A large aromatic ring among charged side chains poses a double problem: a binder must shield the ring from water while leaving the charges solvated or paired. A largely helical site on a bacterial VRR-NUC domain-containing protein posed this problem for a nanobody. All structures and binding effects here were computed, and experiments might show otherwise.

Target: MARSTDEQFLHDWVIRKVQEKYSKLYSEVHINPGGDKNYEYNGSYPDIVVVNYGQTVQIVEVETRETINNERATKWKEMSELGVKLSLLVPKEMQKAARDICWKNGLVAKVNIGSFDVNLNI

Starting nanobody: QLQLVESGGGLVQAGGSLRLSCTASGSTIFMGWFRQGPGKEREFVAVIDVSSGITYYVDSVKGRFTISRDNAKNTLYLQMNSLKSEDTAVYYCAALAVVGGDYEDYWGKGTRVTVSS

Predicted starting complex, target first:
């Protein structure tokens, strides 16, 4: 699924900011920004793979406005079954939409939803 | 804090019927039923969008289970017909609600359904 240029920059930027934050907390944080295949987990390339002392403890998918839809929920379902916690990281204003989609697709028990926000104080 | 209280679970013979109820202590956006069978993860059964009345079911229960809601009583129902042994599980009521400004998922404690052959 393709994103507009601006949303692709946002997506990849958020991935890198999560890596920066989580690297202070976990022993390894691997990322697959854009279409990169840098780190495989169980046949997939999640945006972010969090490893603590040799054990994968979480995978994270960053979504943006253009990719938060029912078609994307198929990917979320597949990734929620890879054997570790799946977290979706979505824009704060899209948190309700992402949660509604998870309810309609039966993912509420398997998928955690977090958010990110961009603040411009001008 | 939203409270969800299930009732109606029990022992029933295969081919029988059972009706589950769940009362919510406040307003909800979605309500649904999930179940956890022996040695299995919790799985989706049925969901209703409270405002539209649109319902969603897992394929394995379509035609046998009916989700419905009494809006005046804030009560969710699951009518289970033609029960099979694989329907044996703890059934959980769940809801999406806004309480204190927070948009969150809430879970009941569950009610046990056992389907005997």
């Amino acid at each position: 699924m393709a994103r507009s240029t601006d949303e692709q920059f946002l997506h990849d930027w958020v991935i890198r900011k999560v890596q920066e934050k989580y690297s202070k907390l976990y022993s390894e944080v691997h990322i697959n920004p854009g279409g990169d295949k840098n780190y495989e987990y169980n046949g997939s390339y999640p945006d972010i793979v969090v490893v603590n002392y040799g054990q994968t403890v979480q995978i994270v998918e960053v979504e943006t406005r253009e990719t938060i839809n029912n078609e994307r929920a198929t990917k979320w379902k597949e990734m929620s079954e890879l054997g570790v916690k799946l977290s979706l990281l979505v824009p704060k204003e899209m948190q309700k939409a992402a949660r509604d989609i998870c309810w309609k697709n039966g993912l509420v028990a398997k998928v955690n939803i977090g958010s990110f926000d961009v603040n411009l104080n001008i | 804090q939203l409270q969800l209280v299930e009732s109606g679970g029990g022992l029933v013979q295969a081919g029988g019927s059972l009706r589950l109820s769940c009362t919510a202590s406040g307003s909800t956006i979605f309500m649904g039923w999930f179940r956890q069978g022996p040695g299995k993860e919790r799985e989706f059964v049925a969901v209703i969008d409270v405002s539209s009345g649109i319902t969603y079911y897992v394929d394995s229960v379509k035609g046998r289970f009916t989700i419905s809601r009494d809006n005046a009583k804030n009560t969710l129902y699951l009518q289970m017909n033609s029960l099979k042994s694989e329907d044996t599980a703890v059934y959980y009521c769940a809801a999406l609600a806004v309480v204190g400004g927070d948009y969150e998922d809430y879970w009941g404690k569950g009610t046990r359904v056992t389907v005997s052959s």

Numbering is sequential along each chain, without an antibody scheme. In the starting design, the first reference, the nanobody surrounded target Trp103, which lay among the charged Lys96, Arg99, Asp100 and Lys104, near a loop bearing Gly106, Val108 and Ala109. Each variant was made from the current reference and superseded it only by improving on it.

Changing phenylalanine 30 to isoleucine, in the first binding loop (CDR1), was predicted to weaken binding. The phenyl ring had rested against target Asp100, Trp103 and Lys104. The variant could not be placed reliably, perhaps because a smaller, branched side chain covered that surface poorly.

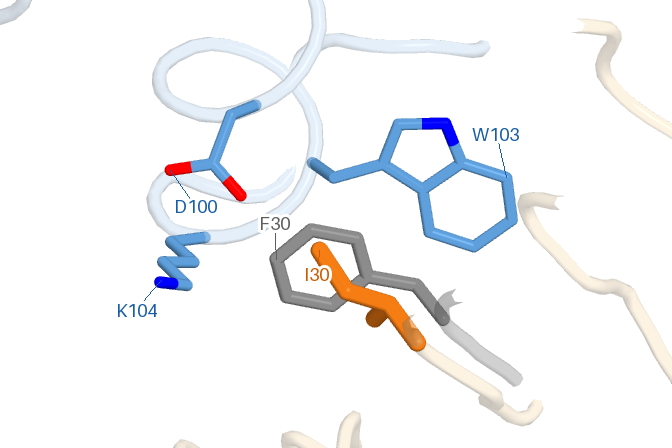
Phenylalanine 30 to isoleucine with target Asp100, Trp103 and Lys104 (old side chain gray, new orange, target blue). In every panel, a dashed line is a polar contact in that particular model; the text follows the consensus of the predictions, so the two can differ.

Alanine 94 to valine with aspartate 105 to glycine, at opposite ends of CDR3, came out far behind in the prediction. Both original residues had touched target Trp103, and the aspartate had also hydrogen-bonded to it and formed a salt bridge with target Arg99. No dependable pose emerged; crowding or the missing carboxylate could have been responsible.

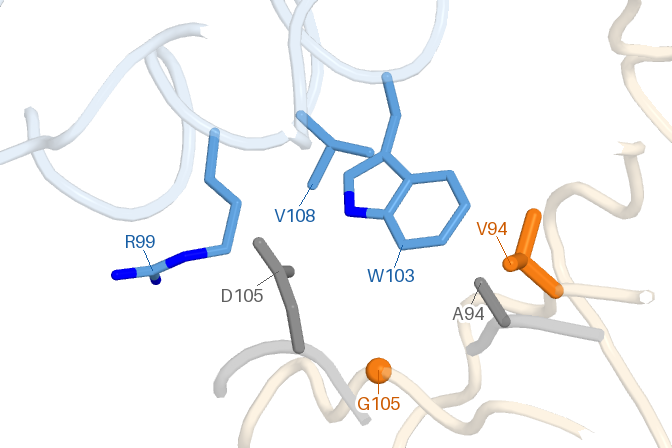
Alanine 94 to valine and aspartate 105 to glycine, with target Arg99, Trp103 and Val108.

A variant combining valine 47 to tyrosine, at the edge of CDR2, and tyrosine 103 to lysine, in CDR3, was predicted to bind far more weakly. The valine had touched target Trp103, while the original tyrosine lay against target Lys96 and Arg99 and hydrogen-bonded to Asp100. The new placement was uncertain, but added bulk and charge repulsion were plausible costs.

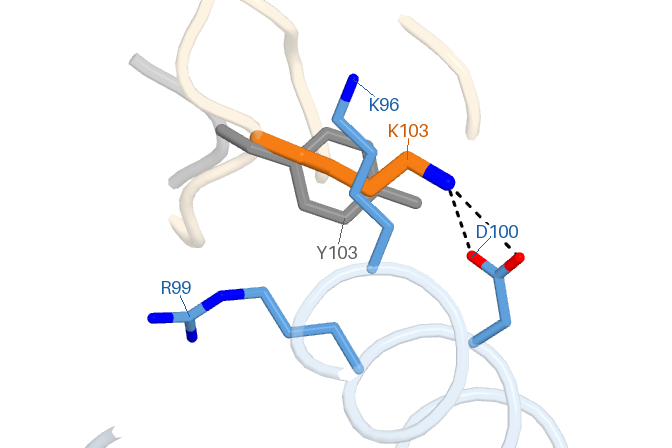
Tyrosine 103 to lysine, with target Lys96, Arg99 and Asp100.

Valine 47 to asparagine with alanine 94 to arginine fell far behind in the prediction and gave no trustworthy complex. Small nonpolar neighbors of target Trp103 had become an amide and a long cation, both probably costly to bury there.

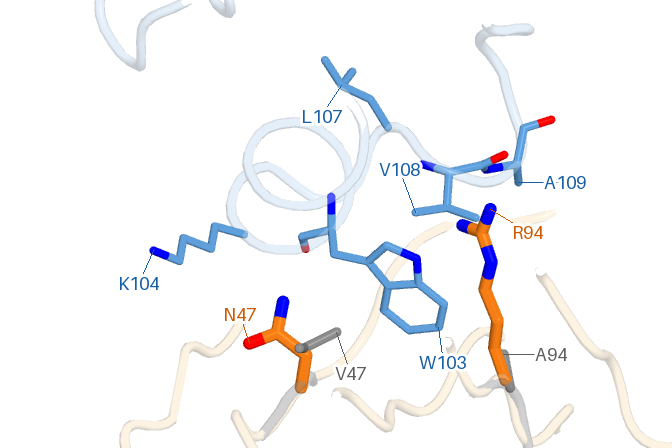
Valine 47 to asparagine and alanine 94 to arginine, overlaid on the reference pose near target Trp103, Lys104 and Val108.

With tyrosine 103 to tryptophan and aspartate 105 to isoleucine, predicted binding was far weaker. The replacements removed the groups that had bonded to target Asp100, Arg99 and Trp103. The pose was unresolved, and extra hydrophobic surface apparently did not compensate.

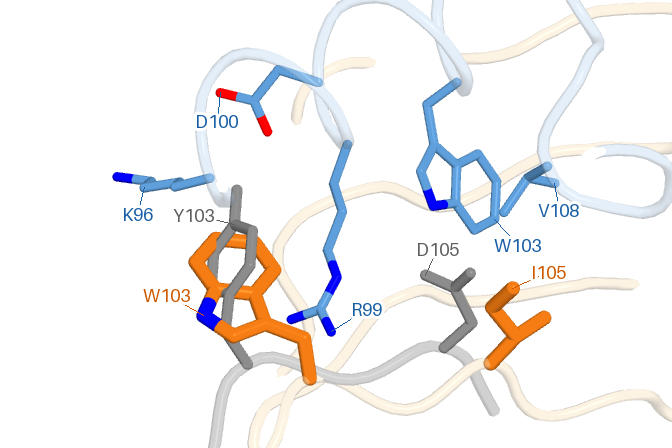
Tyrosine 103 to tryptophan and aspartate 105 to isoleucine, with target Arg99, Asp100 and Trp103.

Glutamate 104 to glycine, in CDR3, left predicted binding about the same and was not retained. Neither residue made a lasting contact with the target, which suggested a dispensable side chain.

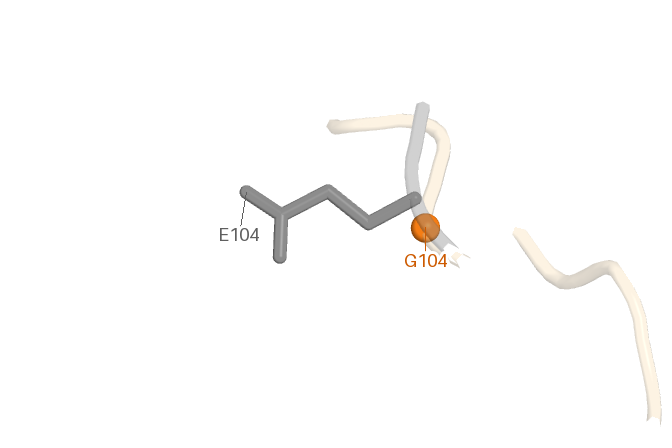
Glutamate 104 to glycine, with no target residue near enough to draw.

Valine 98 to glutamate, also in CDR3, together with glutamate 104 to glycine came out ahead in the prediction. The valine had lacked a steady partner, whereas the new glutamate formed a salt bridge with target Lys96. Since the glycine alone had been neutral, this charge pairing was the likelier source of the gain. Both replacements entered the reference.

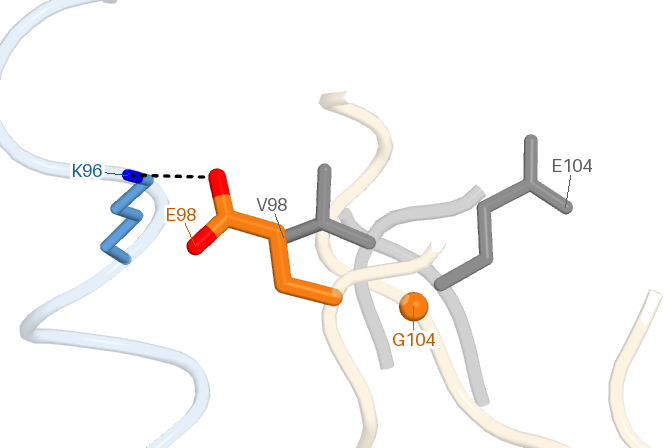
Valine 98 to glutamate and glutamate 104 to glycine, with target Lys96.

Leucine 96 to arginine with aspartate 105 to tyrosine, both in CDR3, was predicted to bind far more weakly. The leucine had lain against target Arg99 and Trp103. No reliable pose was found, but adding a cation near Arg99 while removing its acidic partner was probably unfavorable.

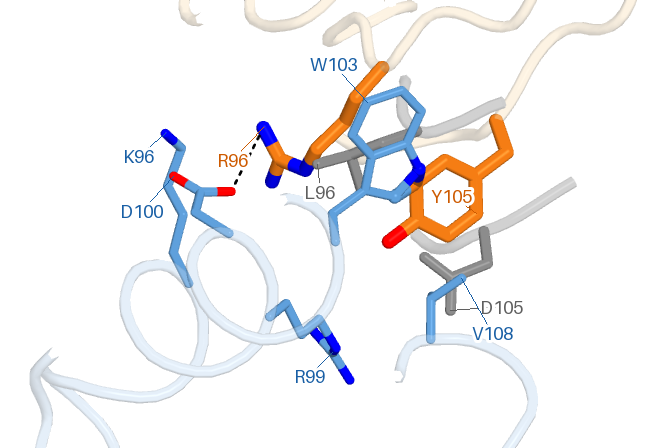
Leucine 96 to arginine and aspartate 105 to tyrosine, with target Arg99, Asp100 and Trp103.

Aspartate 105 to methionine, made alone, came out far behind in the prediction, with no settled binding mode. Methionine could not reproduce the salt bridge to target Arg99 and was a poor hydrogen-bond acceptor for target Trp103. This variant isolated the aspartate's importance.

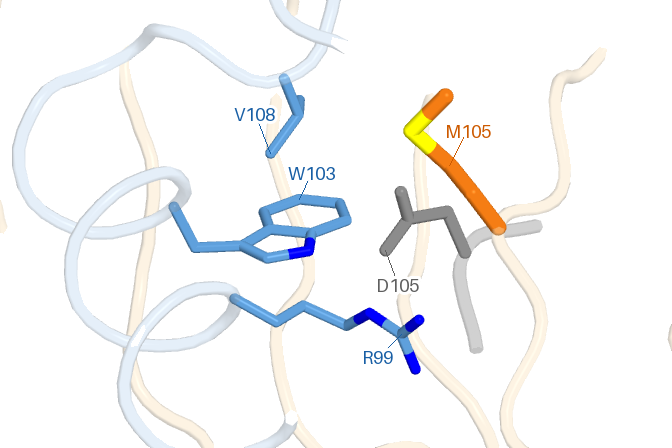
Aspartate 105 to methionine, with target Arg99, Trp103 and Val108.

Valine 47 to methionine with aspartate 105 to glycine was expected to bind far more weakly and could not be positioned with confidence. Losing the carboxylate may have sufficed, so the effect of a longer side chain beside target Trp103 remained unknown.

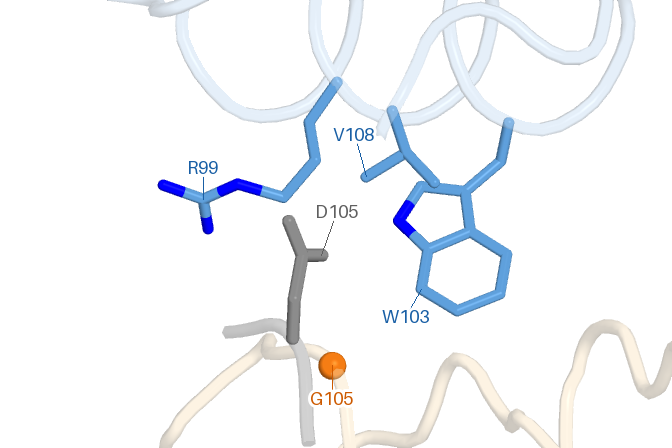
Aspartate 105 to glycine, with target Arg99, Trp103 and Val108.

The variant carrying phenylalanine 30 to tryptophan was predicted to bind more tightly. The indole kept the contacts with target Trp103 and Lys104 and added a hydrogen bond to Asp100, which a phenyl ring cannot donate. Binder Ile29 now touched target Lys96, although binder Glu98 lost its salt bridge and binder Tyr103 its hydrogen bond. The gains apparently outweighed the losses, and this variant became the reference.

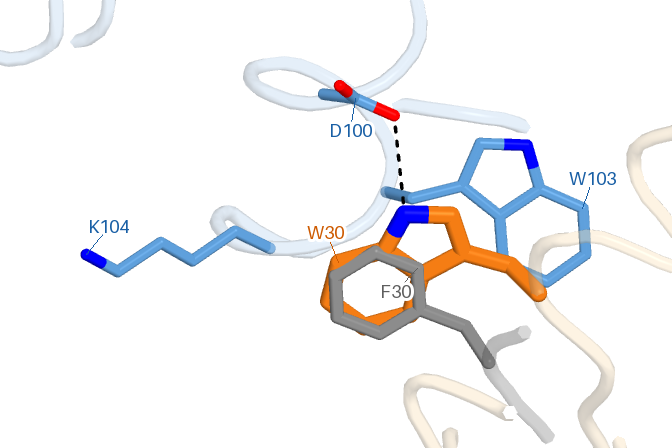
Phenylalanine 30 to tryptophan, with target Asp100, Trp103 and Lys104.

Tryptophan 30 to arginine with tyrosine 103 to tryptophan finished far behind in the prediction. The arginine paired with target Asp100 but approached the like charge of Lys104, which lost contact with binder Tyr56. The new tryptophan touched target Gln95 and Lys96 and made a backbone hydrogen bond with Arg99. Repulsion and the loss of the ring at position 30 may have dominated, though the replacements were not tested separately.

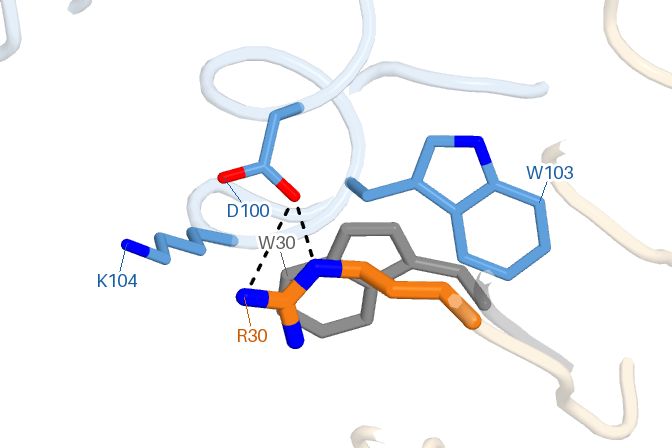
Tryptophan 30 to arginine, with target Asp100, Trp103 and Lys104.

Glycine 104 to tyrosine came out about level in the prediction, leaving the reference unchanged. Both residues only grazed target Arg99, so the ring seemed to find little to cover.

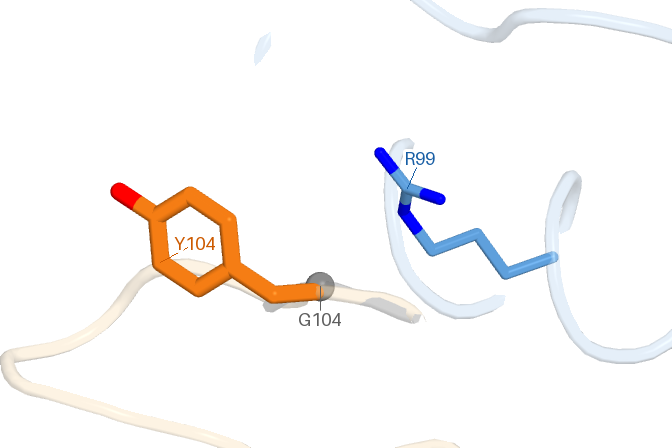
Glycine 104 to tyrosine, with target Arg99.

Changing tryptophan 30 to isoleucine made predicted binding far weaker. Isoleucine still touched target Asp100, Trp103 and Lys104, but lacked the hydrogen bond and flat ring, the probable reasons for the decline. Binder Asp49 gained a salt bridge to target Lys104 while approaching the like-charged Asp100.

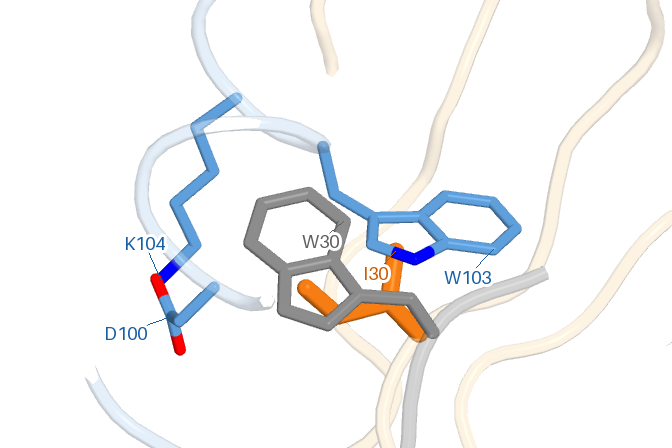
Tryptophan 30 to isoleucine, with target Asp100, Trp103 and Lys104.

Leucine 96 to histidine came out far behind in the prediction. Histidine kept the contacts with target Arg99 and Trp103, while binder Ile29 lost touch with target Lys96. The contacts hardly explained so large an effect; burying a polar ring may have been costly.

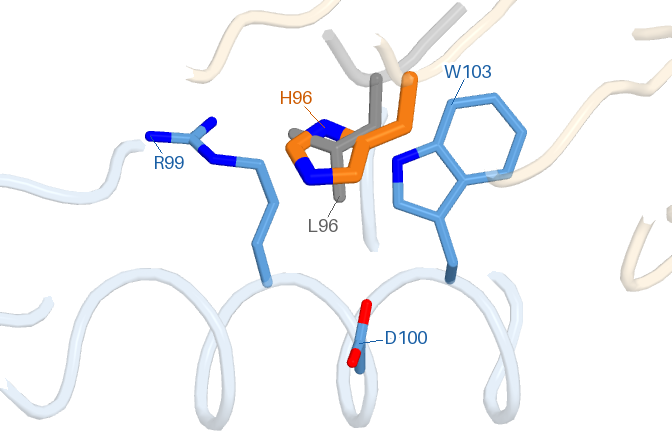
Leucine 96 to histidine, with target Arg99, Asp100 and Trp103.

Reverting glycine 104 to glutamate made no appreciable difference to predicted binding, and the glycine stayed. The glutamate now formed a salt bridge with target Arg99, but the cost of shedding water may have canceled the attraction.

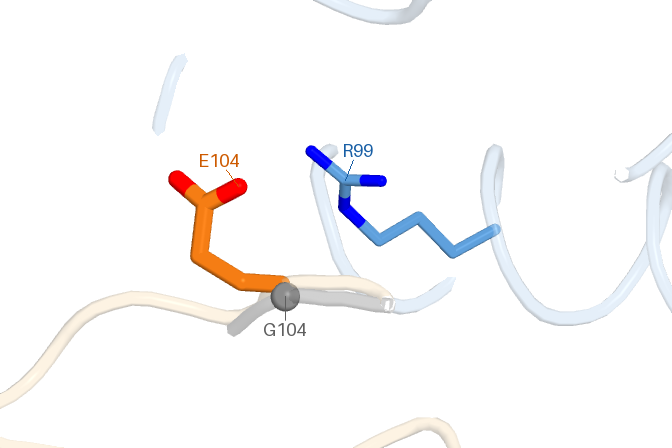
Glycine 104 to glutamate, with target Arg99.

With tryptophan 30 to asparagine, the nanobody was predicted to bind far more weakly. The amide preserved the hydrogen bond to target Asp100 and contact with Trp103, but no longer reached Lys104. Binder Asp49 again paired with that lysine, close to target Asp100. The hydrogen bond thus seemed insufficient without a broad ring.

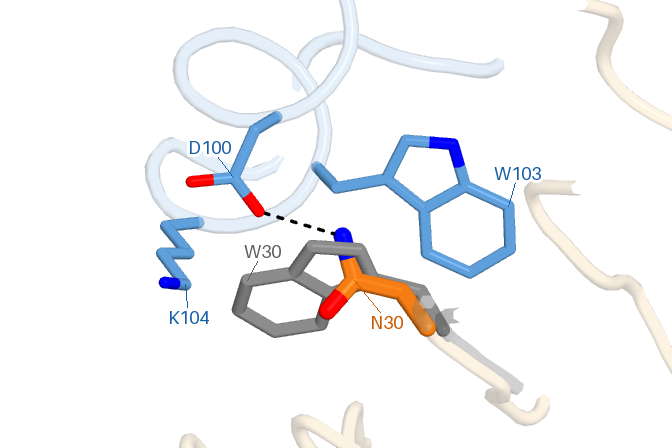
Tryptophan 30 to asparagine, with target Asp100, Trp103 and Lys104.

Tyrosine 56 to glutamate, at the far end of CDR2, with glycine 104 to tryptophan fell far behind in the prediction and yielded no convincing pose. The tyrosine had leaned on target Lys104. Because binder position 104 had tolerated other residues, losing that ring was the likelier cause, although the tryptophan could not be excluded.

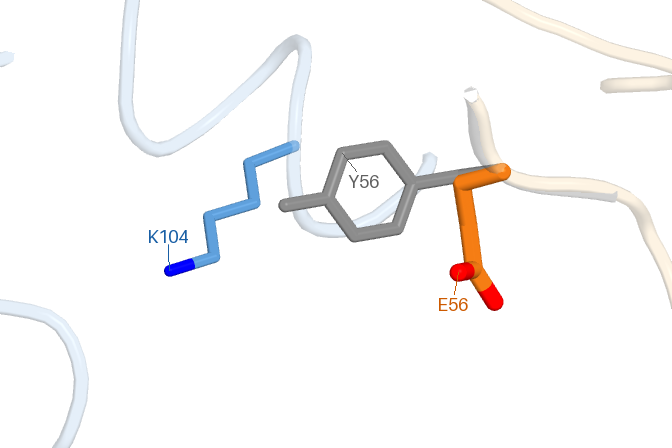
Tyrosine 56 to glutamate, overlaid on the reference pose beside target Lys104.

Valine 47 to aspartate with aspartate 105 to valine was predicted to bind far more weakly. The nanobody adopted a different pose, in which Asp47 took over the salt bridge to target Arg99 and the hydrogen bond to Trp103, while Val105 merely touched that ring. Supplying these bonds from elsewhere apparently compromised the overall fit.

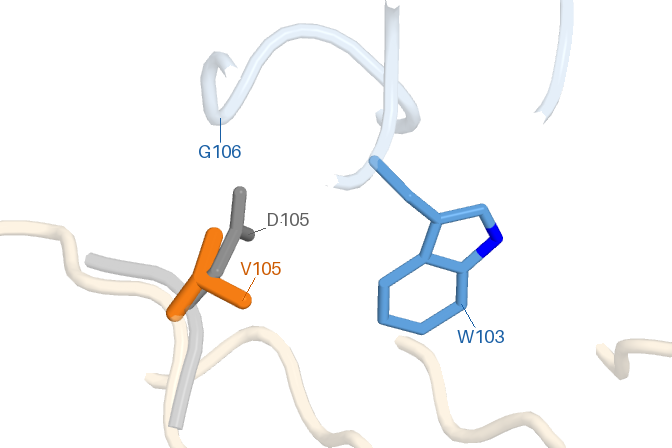
Aspartate 105 to valine, with target Trp103 and Gly106 and the reference overlaid on the new pose.

The best design carried phenylalanine 30 to tryptophan, valine 98 to glutamate and glutamate 104 to glycine. It came out far ahead of the start in the prediction, with a confidently modelled interface.

Final nanobody: QLQLVESGGGLVQAGGSLRLSCTASGSTIWMGWFRQGPGKEREFVAVIDVSSGITYYVDSVKGRFTISRDNAKNTLYLQMNSLKSEDTAVYYCAALAEVGGDYGDYWGKGTRVTVSS

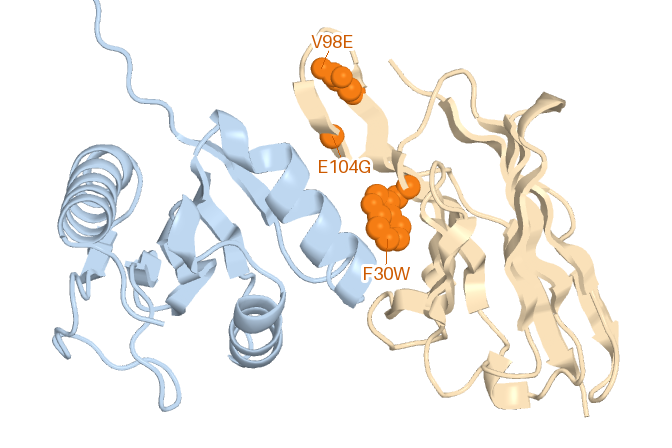
The final complex, with the target pale blue, the binder pale orange and the replaced side chains as orange spheres.

The predictions favored a binder that enclosed target Trp103 while satisfying its charged neighbors. Binder position 30 did best with tryptophan, a broad ring able to donate a hydrogen bond to target Asp100. Position 105 called for aspartate, linking target Arg99 and Trp103, and position 96 preferred nonpolar leucine. Binder Phe34, Val47 and Ala94 completed the enclosure, Tyr56 and Tyr103 covered the flanking lysines, and Arg42, Phe44 and Trp107 met the target loop, though none of these was varied alone. Glutamate at binder position 98 appeared helpful, although its salt bridge did not persist, and position 104 was permissive. The predictions argued against removing or relocating the Asp105 carboxylate, giving up the ring at position 30, or putting polar residues in place of the nonpolar ones around target Trp103.